Mutating a nanobody against 4a-hydroxytetrahydrobiopterin dehydratase

The target, 4a-hydroxytetrahydrobiopterin dehydratase from Planctomycetota: MTERKRCKPCEGGVPKLTPAEAVEQGKETPLWEIDDESLAITRTFKCNRFTDAVELINKIAEIAEDQGHHPDLHLTGYRNLKVLLTTHAISGLSENDFIVAGDIDRVCGS

The starting nanobody: QVQLVESGGGLVQAGGSLRLSCAASGSDIRRSIVGWYRQAPGKQRELVAAIYIYGGTVYADSVKGRFTLSRDNAKNTVYLQMNSLKPEDTAVYYCNVYDGEDYWGQGTQVTVSS

Predicted structure:
Amino acid sequence: MTERKRCKPCEGGVPKLTPAEAVEQGKETPLWEIDDESLAITRTFKCNRFTDAVELINKIAEIAEDQGHHPDLHLTGYRNLKVLLTTHAISGLSENDFIVAGDIDRVCGS
Amino acid sequence: QVQLVESGGGLVQAGGSLRLSCAASGSDIRRSIVGWYRQAPGKQRELVAAIYIYGGTVYADSVKGRFTLSRDNAKNTVYLQMNSLKPEDTAVYYCNVYDGEDYWGQGTQVTVSS
């Protein structure tokens, strides 16, 4: 069983990932899109029902509390869940964003 | 197996434009991270641009605003439009496809004269 990565506190003044570093990290989470400025990653889930989307939100919430690193969750159109990860303390991407993205991917089985 | 065929390189004067193409076979670029890297003599290979599965793009700061990465899913082909070329863009350009493993093209030479 592969050891799960753990998020670490990220203080201001620590440099955000460069575009090249984000691309390399993103190879582990290929279903997540990086934004035009390389400051955030997103993945959108089109669920079948509203309750399926809420169930996914609850699974993501468990991951976020356990890791101490929380995404933005945007539920619209009753079943479209957009998950956005960024590290506000550094106004950009950190390894934590990709760790949580990986945990979310594992819960979704994709 | 996976093959990447690059084309479109050549010699161009500063300020000019080139369009690089990378035709993929054996891998579906719709399900891959695809992009371009370059390597100048005596330097390490560096990212130029990449496009993610759902269309998000990443550009190196040195090319942002001048280069545009696109793909044609029907042709399984990736393009790099290079405008306002500078001598420092001179390098061998490599197509990259990642589908769980990295695949690289043979490289195409781009030379920008002063």
């Amino acid at each position: 069983m592969t050891e799960r990565k753990r998020c670490k506190p990220c203080e201001g003044g620590v440099p955000k990932l460069t575009p090249a570093e984000a691309v390399e990290q993103g190879k582990e989470t290929p279903l997540w899109e990086i934004d035009d400025e390389s400051l955030a990653i997103t993945r959108t889930f089109k669920c079948n029902r509203f309750t399926d989307a809420v169930e996914l939100i609850n699974k993501i919430a468990e991951i976020a509390e356990d890791q101490g690193h929380h995404p933005d969750l945007h539920l619209t159109g009753y079943r479209n869940l957009k998950v956005l990860l960024t590290t506000h303390a550094i106004s950009g991407l950190s390894e934590n964003d990709f760790i949580v993205a990986g945990d979310i991917d594992r819960v979704c089985g994709s | 197996q996976v093959q990447l065929v690059e084309s479109g390189g050549g010699l161009v004067q500063a300020g000019g434009s080139l369009r690089l193409s990378c035709a993929a076979s054996g891998s579906d670029i719709r399900r891959s991270i695809v992009g371009w890297y370059r390597q100048a003599p005596g330097k390490q290979r560096e990212l130029v641009a990449a496009i993610y599965i759902y269309g998000g793009t990443v550009y190196a700061d040195s090319v942002k605003g001048r280069f545009t990465l696109s793909r044609d899913n029907a042709k399984n082909t990736v393009y790099l439009q290079m405008n306002s070329l500078k001598p420092e863009d001179t390098a061998v350009y490599y197509c990259n496809v990642y589908d769980g493993e990295d695949y690289w093209g043979q490289g195409t030479q781009v030379t920008v004269s002063s």

The site ran from a helical stretch of the target, Pro19 to Glu28, into a loop, Pro30 to Ser38. It offered nonpolar surface at Val23, Pro30 and Ile34, bordered by charged residues such as Glu24, Lys27 and Glu33. The starting nanobody laid CDR2 across the helix and loop, while CDR3 met target Lys27. Residues are numbered sequentially along each chain, not by an antibody scheme. All structures and effects on binding described here were computed, and none was measured.

Mutating isoleucine 33 to valine and tyrosine 52 to phenylalanine in the starting design seemed, in the prediction, highly favorable to binding. In CDR2, Phe52 gave up the tyrosine's hydrogen bond to the backbone of target Ala22, kept its packing on Val23, Gly26 and Ile34, and added Pro30. In CDR1, Val33 still touched target Pro30 but no longer Lys27. Elsewhere, binder Tyr37, Asn96 and Tyr98 gained hydrogen bonds to target Glu24, Lys27 and Glu28, respectively. A purely nonpolar ring may have seated better on this patch, though the two mutations could not be separated. This mutant became the incumbent.

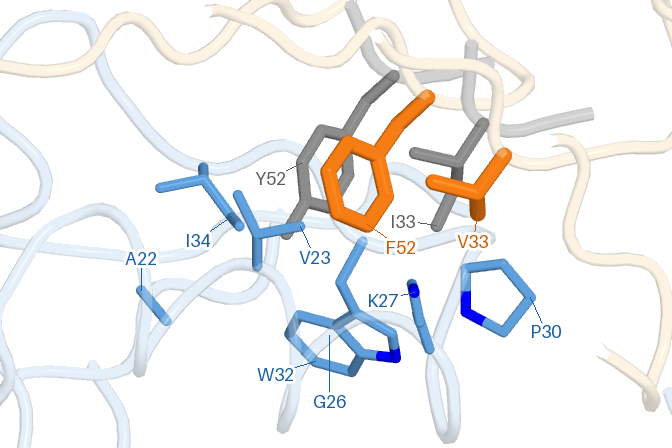
Tyrosine 52 to phenylalanine and isoleucine 33 to valine near target Val23, Lys27, Pro30 and Ile34, with old side chains gray, new ones orange and target residues blue. Only one of the repeated predictions is pictured each time, with dashes for its possible hydrogen bonds; some don't hold up in repeat predictions, and the text doesn't count them.

Next came alanine 50 to glutamate, tyrosine 54 to methionine, glycine 56 to arginine and asparagine 96 to aspartate. Predicted binding was greatly diminished, and the mutant had no reliable placement on the target. Binder Ala50 had rested on target Val23, Tyr54 on Leu31 and Gly56 lightly on Glu33, while Asn96 had hydrogen-bonded to Lys27. A carboxylate against valine was one plausible liability among several.

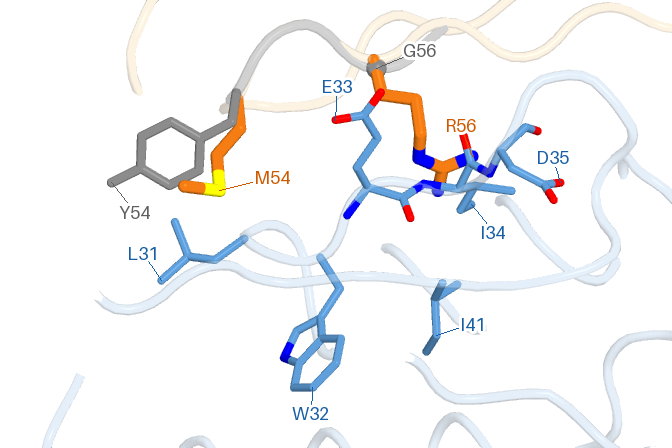
Tyrosine 54 to methionine and glycine 56 to arginine, overlaid on the earlier pose near target Leu31, Glu33 and Ile34.

The mutant with isoleucine 53 to tryptophan and aspartate 102 to tyrosine was expected to be far less able to bind. No dependable pose emerged. Binder Ile53 had packed on target Pro30 and Leu31, where an indole might have been too bulky, and a neutral tyrosine could not reproduce the salt bridge from Asp102 in CDR3 to target Lys27.

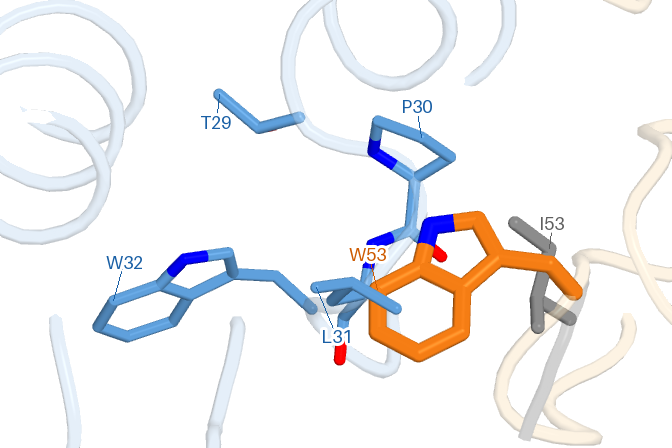
Isoleucine 53 to tryptophan, overlaid on the earlier pose beside target Pro30 and Leu31.

Placed in the incumbent, phenylalanine 52 to leucine, isoleucine 53 to valine, glycine 56 to tyrosine and valine 58 to threonine appeared strongly unfavorable to modelled binding. The docking became uncertain. These CDR2 mutations shrank two nonpolar side chains, added bulk beside target Glu33, and introduced a hydroxyl where binder Val58 had met target Pro19, Val23 and Ile34. Together they probably spoiled the hydrophobic fit.

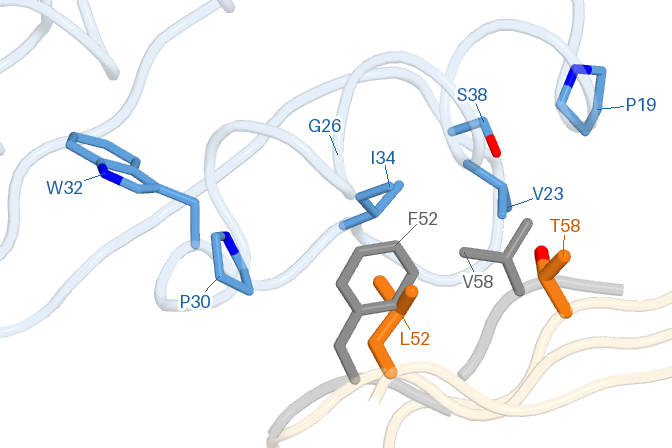
Phenylalanine 52 to leucine and valine 58 to threonine near target Pro19, Val23, Pro30 and Ile34.

Alanine 50 to glycine, tyrosine 59 to histidine, tyrosine 98 to methionine and aspartate 102 to proline were examined together. Computed binding fell sharply, with no trustworthy complex. The methyl group on target Val23 was gone, as were the ring and carboxylate that had engaged Lys27, and any of these might have mattered. Binder Tyr59 had only grazed target Pro19.

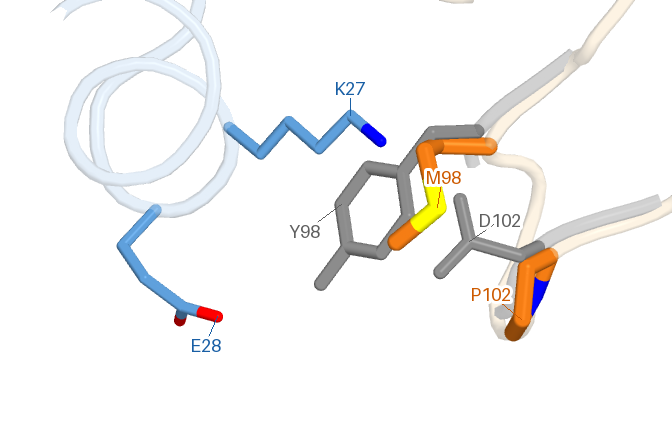
Tyrosine 98 to methionine and aspartate 102 to proline, overlaid on the earlier pose by target Lys27 and Glu28.

Valine 58 to tryptophan with tyrosine 98 to glutamine was predicted to leave the nanobody much less able to bind. It adopted a different pose. Trp58 lay on target Pro30 instead of Pro19, Val23 and Ile34, and Gln98 hydrogen-bonded to the backbone of target Lys46 instead of meeting Lys27 and Glu28. The indole may not have fitted the valine's niche.

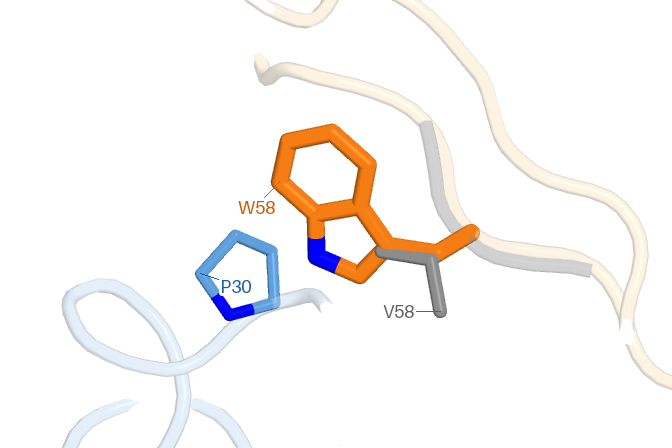
Valine 58 to tryptophan by target Pro30, with the old binder laid onto the new pose.

Phenylalanine 52 to histidine and tyrosine 54 to glycine seemed unfavorable to predicted binding. His52 kept target Val23, Gly26 and Ile34 and hydrogen-bonded to the Gly26 backbone, but lost Pro30. Gly54 gave up packing on target Leu31, and both it and binder Ile53 made backbone hydrogen bonds with Pro30. Binder Leu47 also came off target Val23. The new hydrogen bonds apparently did not repay the lost packing.

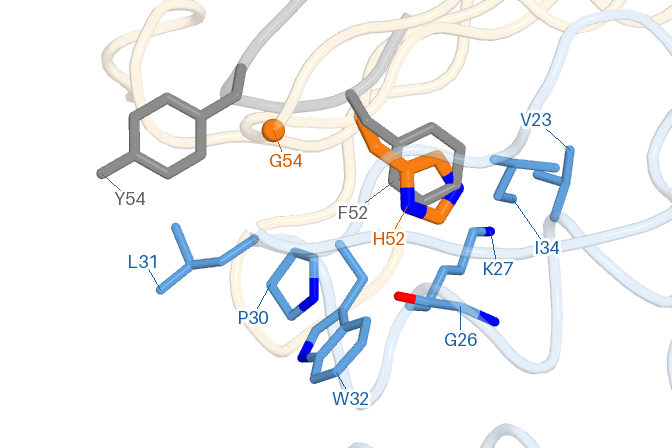
Phenylalanine 52 to histidine and tyrosine 54 to glycine near target Val23, Gly26, Pro30 and Leu31.

The next mutant carried tyrosine 54 to arginine, threonine 57 to isoleucine, tyrosine 98 to phenylalanine and glutamate 101 to arginine. Modelled binding was enhanced. Arg54 kept the contact with target Leu31 and extended it to Glu33, to which binder Gly56 made a backbone hydrogen bond. Phe98 stayed on target Lys27 without the hydrogen bond to Glu28, and binder Lys64 lost its salt bridge to target Glu37. Position 57 remained marginal, brushing target Asp36 instead of Ile34, and position 101 made no steady contact. Extra positive charge may have suited this acidic site, but no single mutation could be credited. All four passed into the new incumbent.

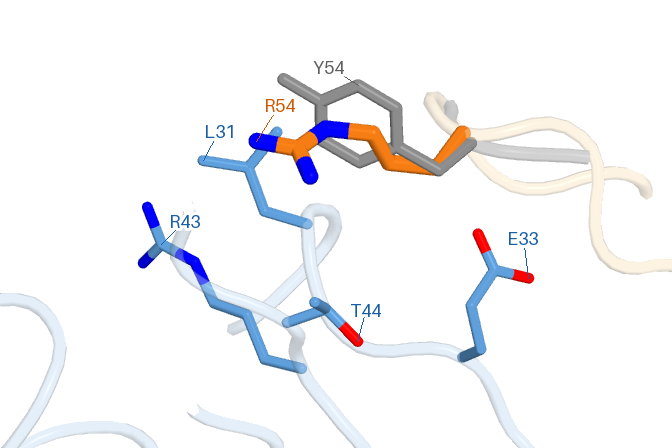
Tyrosine 54 to arginine near target Leu31, Glu33, Arg43 and Thr44.

The phenylalanine 52 to valine and glycine 56 to tyrosine mutant was expected to bind far less well. Its position on the target was unresolved. Valine probably could not span target Val23, Gly26, Pro30 and Ile34 as the ring had, and tyrosine may have crowded the close backbone approach to Glu33.

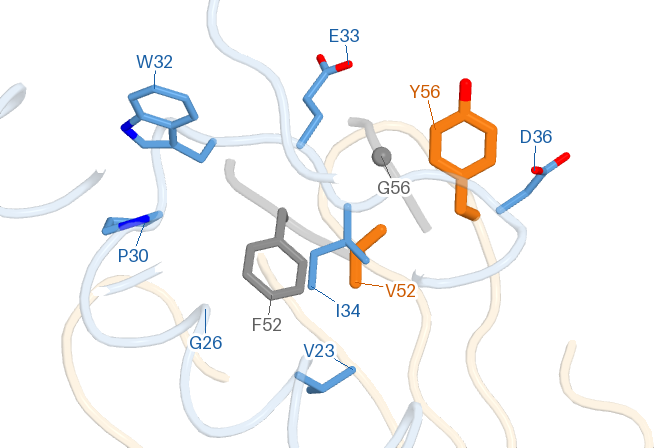
Phenylalanine 52 to valine and glycine 56 to tyrosine near target Val23, Pro30, Glu33 and Ile34.

In the incumbent, glycine 56 to isoleucine and phenylalanine 98 to valine proved highly unfavorable to computed binding. Ile56 packed against target Glu33 but lost the backbone hydrogen bond, while Val98 still touched target Lys27. Side-chain contact seemed a poor substitute for that bond, although the smaller residue at 98 could also have been responsible.

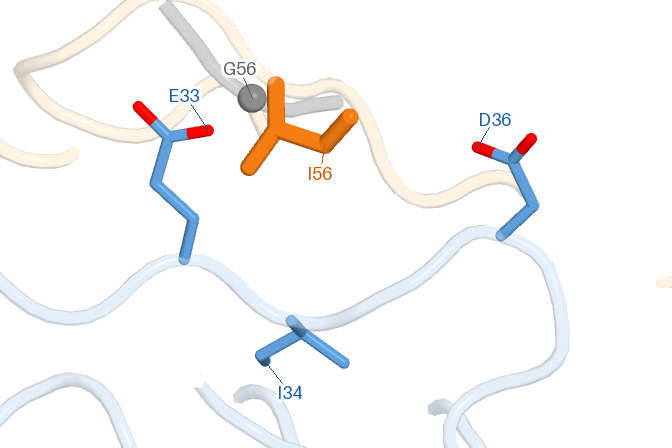
Glycine 56 to isoleucine beside target Glu33, Ile34 and Asp36.

Arginine 54 to serine, glycine 56 to aspartate, isoleucine 57 to valine and phenylalanine 98 to lysine were then tried. Predicted binding was severely diminished, and no convincing pose was found. Had the old pose held, binder Asp56 would have faced target Glu33 and binder Lys98 would have faced target Lys27, both potentially repulsive pairings. Serine also lacked the arginine's reach across target Leu31 and Glu33.

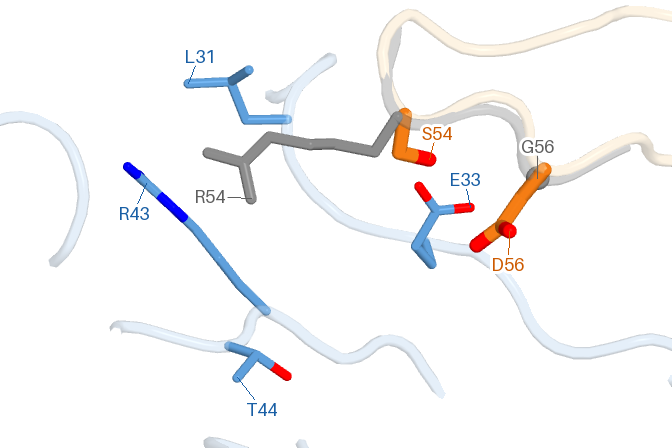
Arginine 54 to serine and glycine 56 to aspartate, overlaid on the earlier pose near target Leu31 and Glu33.

Serine 32 to alanine, valine 34 to threonine, phenylalanine 52 to leucine and glycine 100 to leucine were computed to leave the binder much less able to bind. The complex was again ill defined. Of these binder positions only 52 had made steady target contact, so losing its ring was the leading suspect, though indirect effects on the loops remained possible.

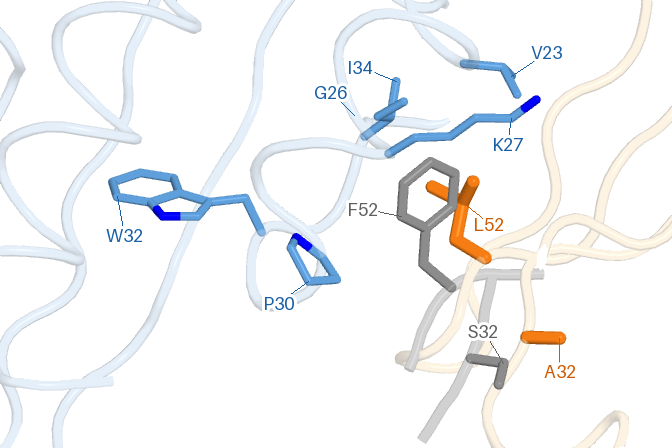
Phenylalanine 52 to leucine and serine 32 to alanine near target Val23, Lys27, Pro30 and Ile34.

Glycine 56 to proline with tyrosine 59 to phenylalanine seemed unfavorable to modelled binding. Pro56 packed on target Glu33 and Ile34, but the backbone hydrogen bond to Glu33 disappeared, perhaps because proline has no amide hydrogen and restricts the backbone. Phe59 skimmed target Pro19 as the tyrosine had, and binder Asp102 came close to the like charge of target Glu24.

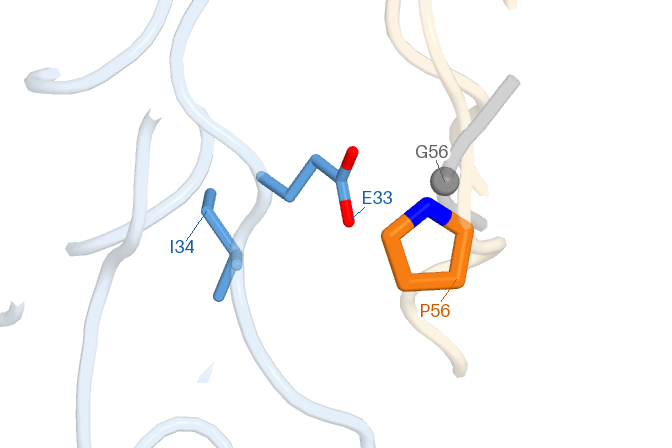
Glycine 56 to proline against target Glu33 and Ile34.

Phenylalanine 98 to glutamine was examined with aspartate 102 to tyrosine. Expected binding dropped steeply, and the nanobody could not be placed with confidence. Both residues had held target Lys27, one by packing and the other by a salt bridge, so the pair probably undid CDR3's grip on the helix.

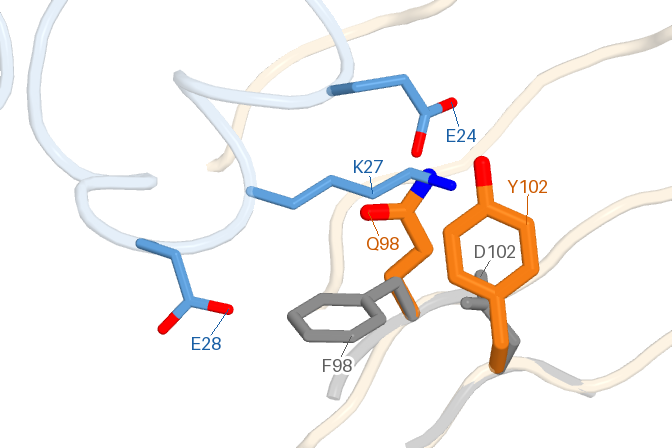
Aspartate 102 to tyrosine and phenylalanine 98 to glutamine, overlaid on the earlier pose near target Glu24, Lys27 and Glu28.

The glycine 56 to histidine and phenylalanine 98 to glutamine mutant was predicted to be far less able to bind. It too lacked a credible pose. Although binder Asp102 was retained, the mutations may have disturbed both the backbone bond to target Glu33 and the packing on Lys27.

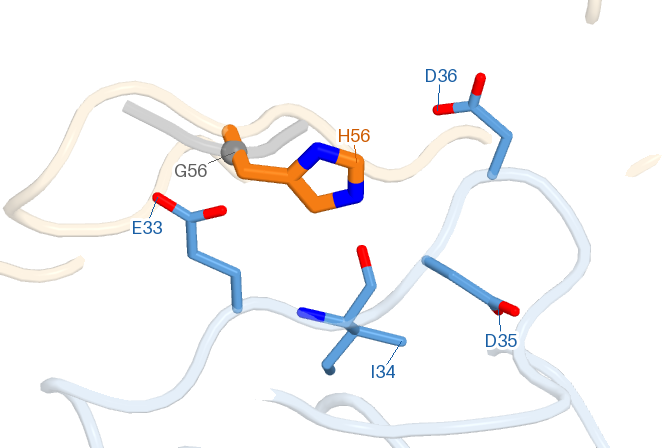
Glycine 56 to histidine near target Glu33, Ile34, Asp35 and Asp36.

Glycine 56 to asparagine, valine 58 to phenylalanine, tyrosine 59 to arginine and phenylalanine 98 to serine appeared very unfavorable to computed binding. Asn56 traded the backbone bond to target Glu33 for packing there and a hydrogen bond to the Ile34 backbone. Phe58 kept target Val23 and Ile34 but exchanged Pro19 for Asp35. Arg59 made no steady contact, and Ser98 still touched target Lys27. Binder Ala50 left target Val23, binder Lys64 lost a hydrogen bond to the target Asp36 backbone, and binder Asp102 neared target Glu24. The larger CDR2 side chains may have pried the surfaces apart.

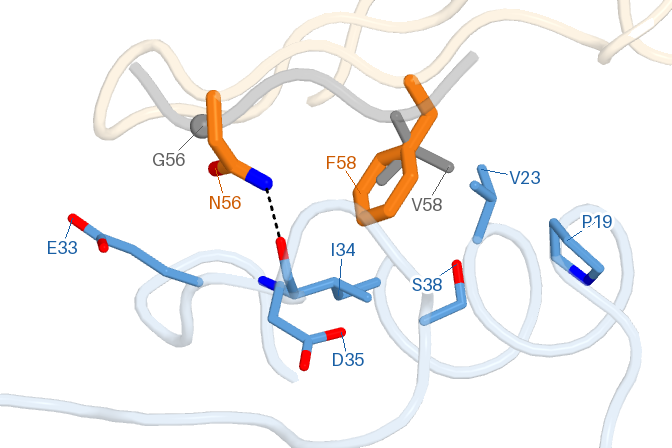
Valine 58 to phenylalanine and glycine 56 to asparagine near target Pro19, Val23, Glu33 and Ile34.

Next were valine 34 to serine in CDR1 and aspartate 99 to asparagine in CDR3. Predicted binding was enhanced, and this mutant became the incumbent. Neither position made steady target contact before or after, and the only new feature was binder Asp102 lying near the like-charged target Glu24. The contacts therefore did not explain the gain.

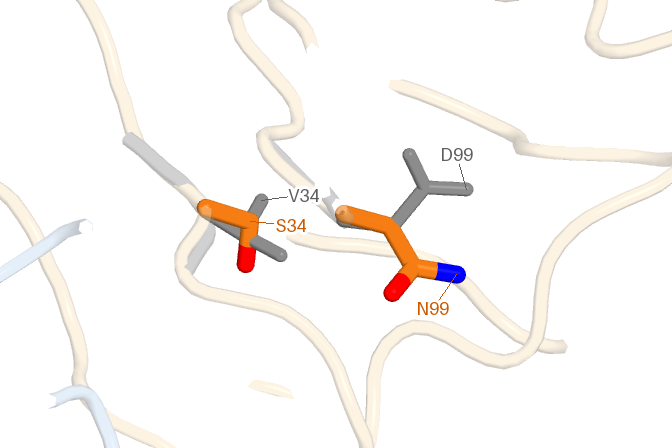
Valine 34 to serine and aspartate 99 to asparagine, with no target residue close enough to draw.

Tyrosine 59 to leucine with glycine 100 to leucine was expected to leave the nanobody about as able to bind. Leu59 lost the faint touch on target Pro19, as binder Val58 lost its packing there, and position 100 stayed out of steady contact. Pro19 thus looked peripheral. The incumbent was kept.

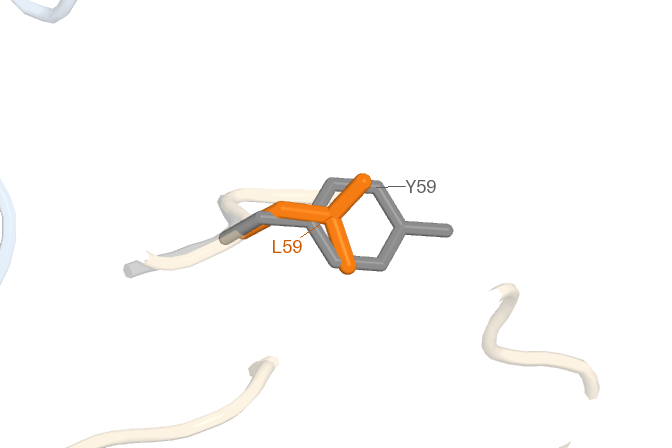
Tyrosine 59 to leucine, with no target residue near enough to draw.

Arginine 31 to lysine with tyrosine 59 to leucine seemed inconsequential for modelled binding. Binder position 31 kept its positive charge and had no steady target contact either way, while Leu59 again gave up only a glancing touch on target Pro19. These mutations were not carried forward.

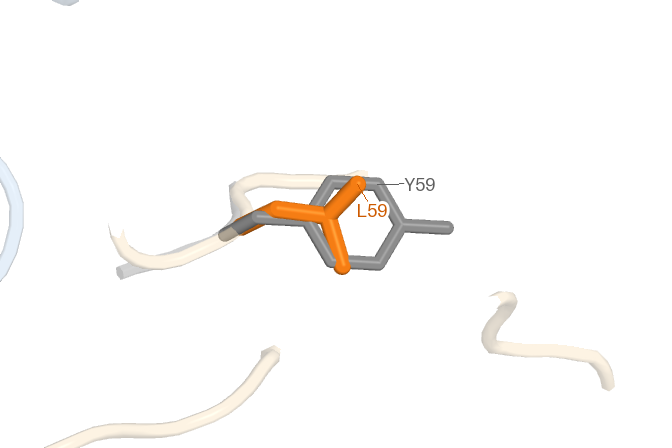
The tyrosine 59 to leucine mutation, shown without target residues because none lies close enough.

The best design overall combined Val33, Ser34, Phe52, Arg54, Ile57, Phe98, Asn99 and Arg101. It had a confidently modelled interface and was predicted to bind far better than the start.

Its sequence: QVQLVESGGGLVQAGGSLRLSCAASGSDIRRSVSGWYRQAPGKQRELVAAIFIRGGIVYADSVKGRFTLSRDNAKNTVYLQMNSLKPEDTAVYYCNVFNGRDYWGQGTQVTVSS

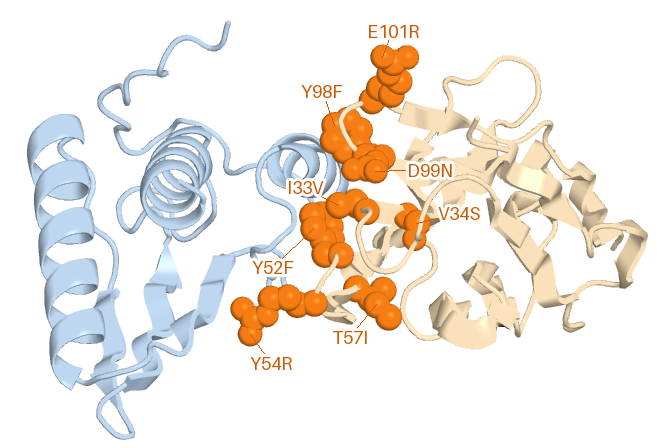
The final complex, with the target pale blue, the binder pale orange and side chains that differ from the start as orange spheres.

The predictions favored a nonpolar core over target Val23, Gly26, Pro30 and Ile34, built from a phenylalanine at binder position 52 and modest aliphatic side chains at 33, 47, 50, 53 and 58. Along the target loop they favored backbone hydrogen bonds, from binder Ile53 to Pro30 and from Arg54 and Gly56 to Glu33. Target Lys27 was best met by an aromatic ring at 98, a carboxylate at 102 and hydrogen bonds from binder Tyr37 and Asn96, with Tyr37 also reaching target Glu24. Binder positions 31, 59 and 100 looked tolerant of the substitutions in the neutral mutants. Because mutations always came in groups, the cautions are inferences, but the predictions argued against any side chain at 56, a smaller residue at 52, a bulky ring at 53 or 58, and loss of the ring at 98 or the negative charge at 102.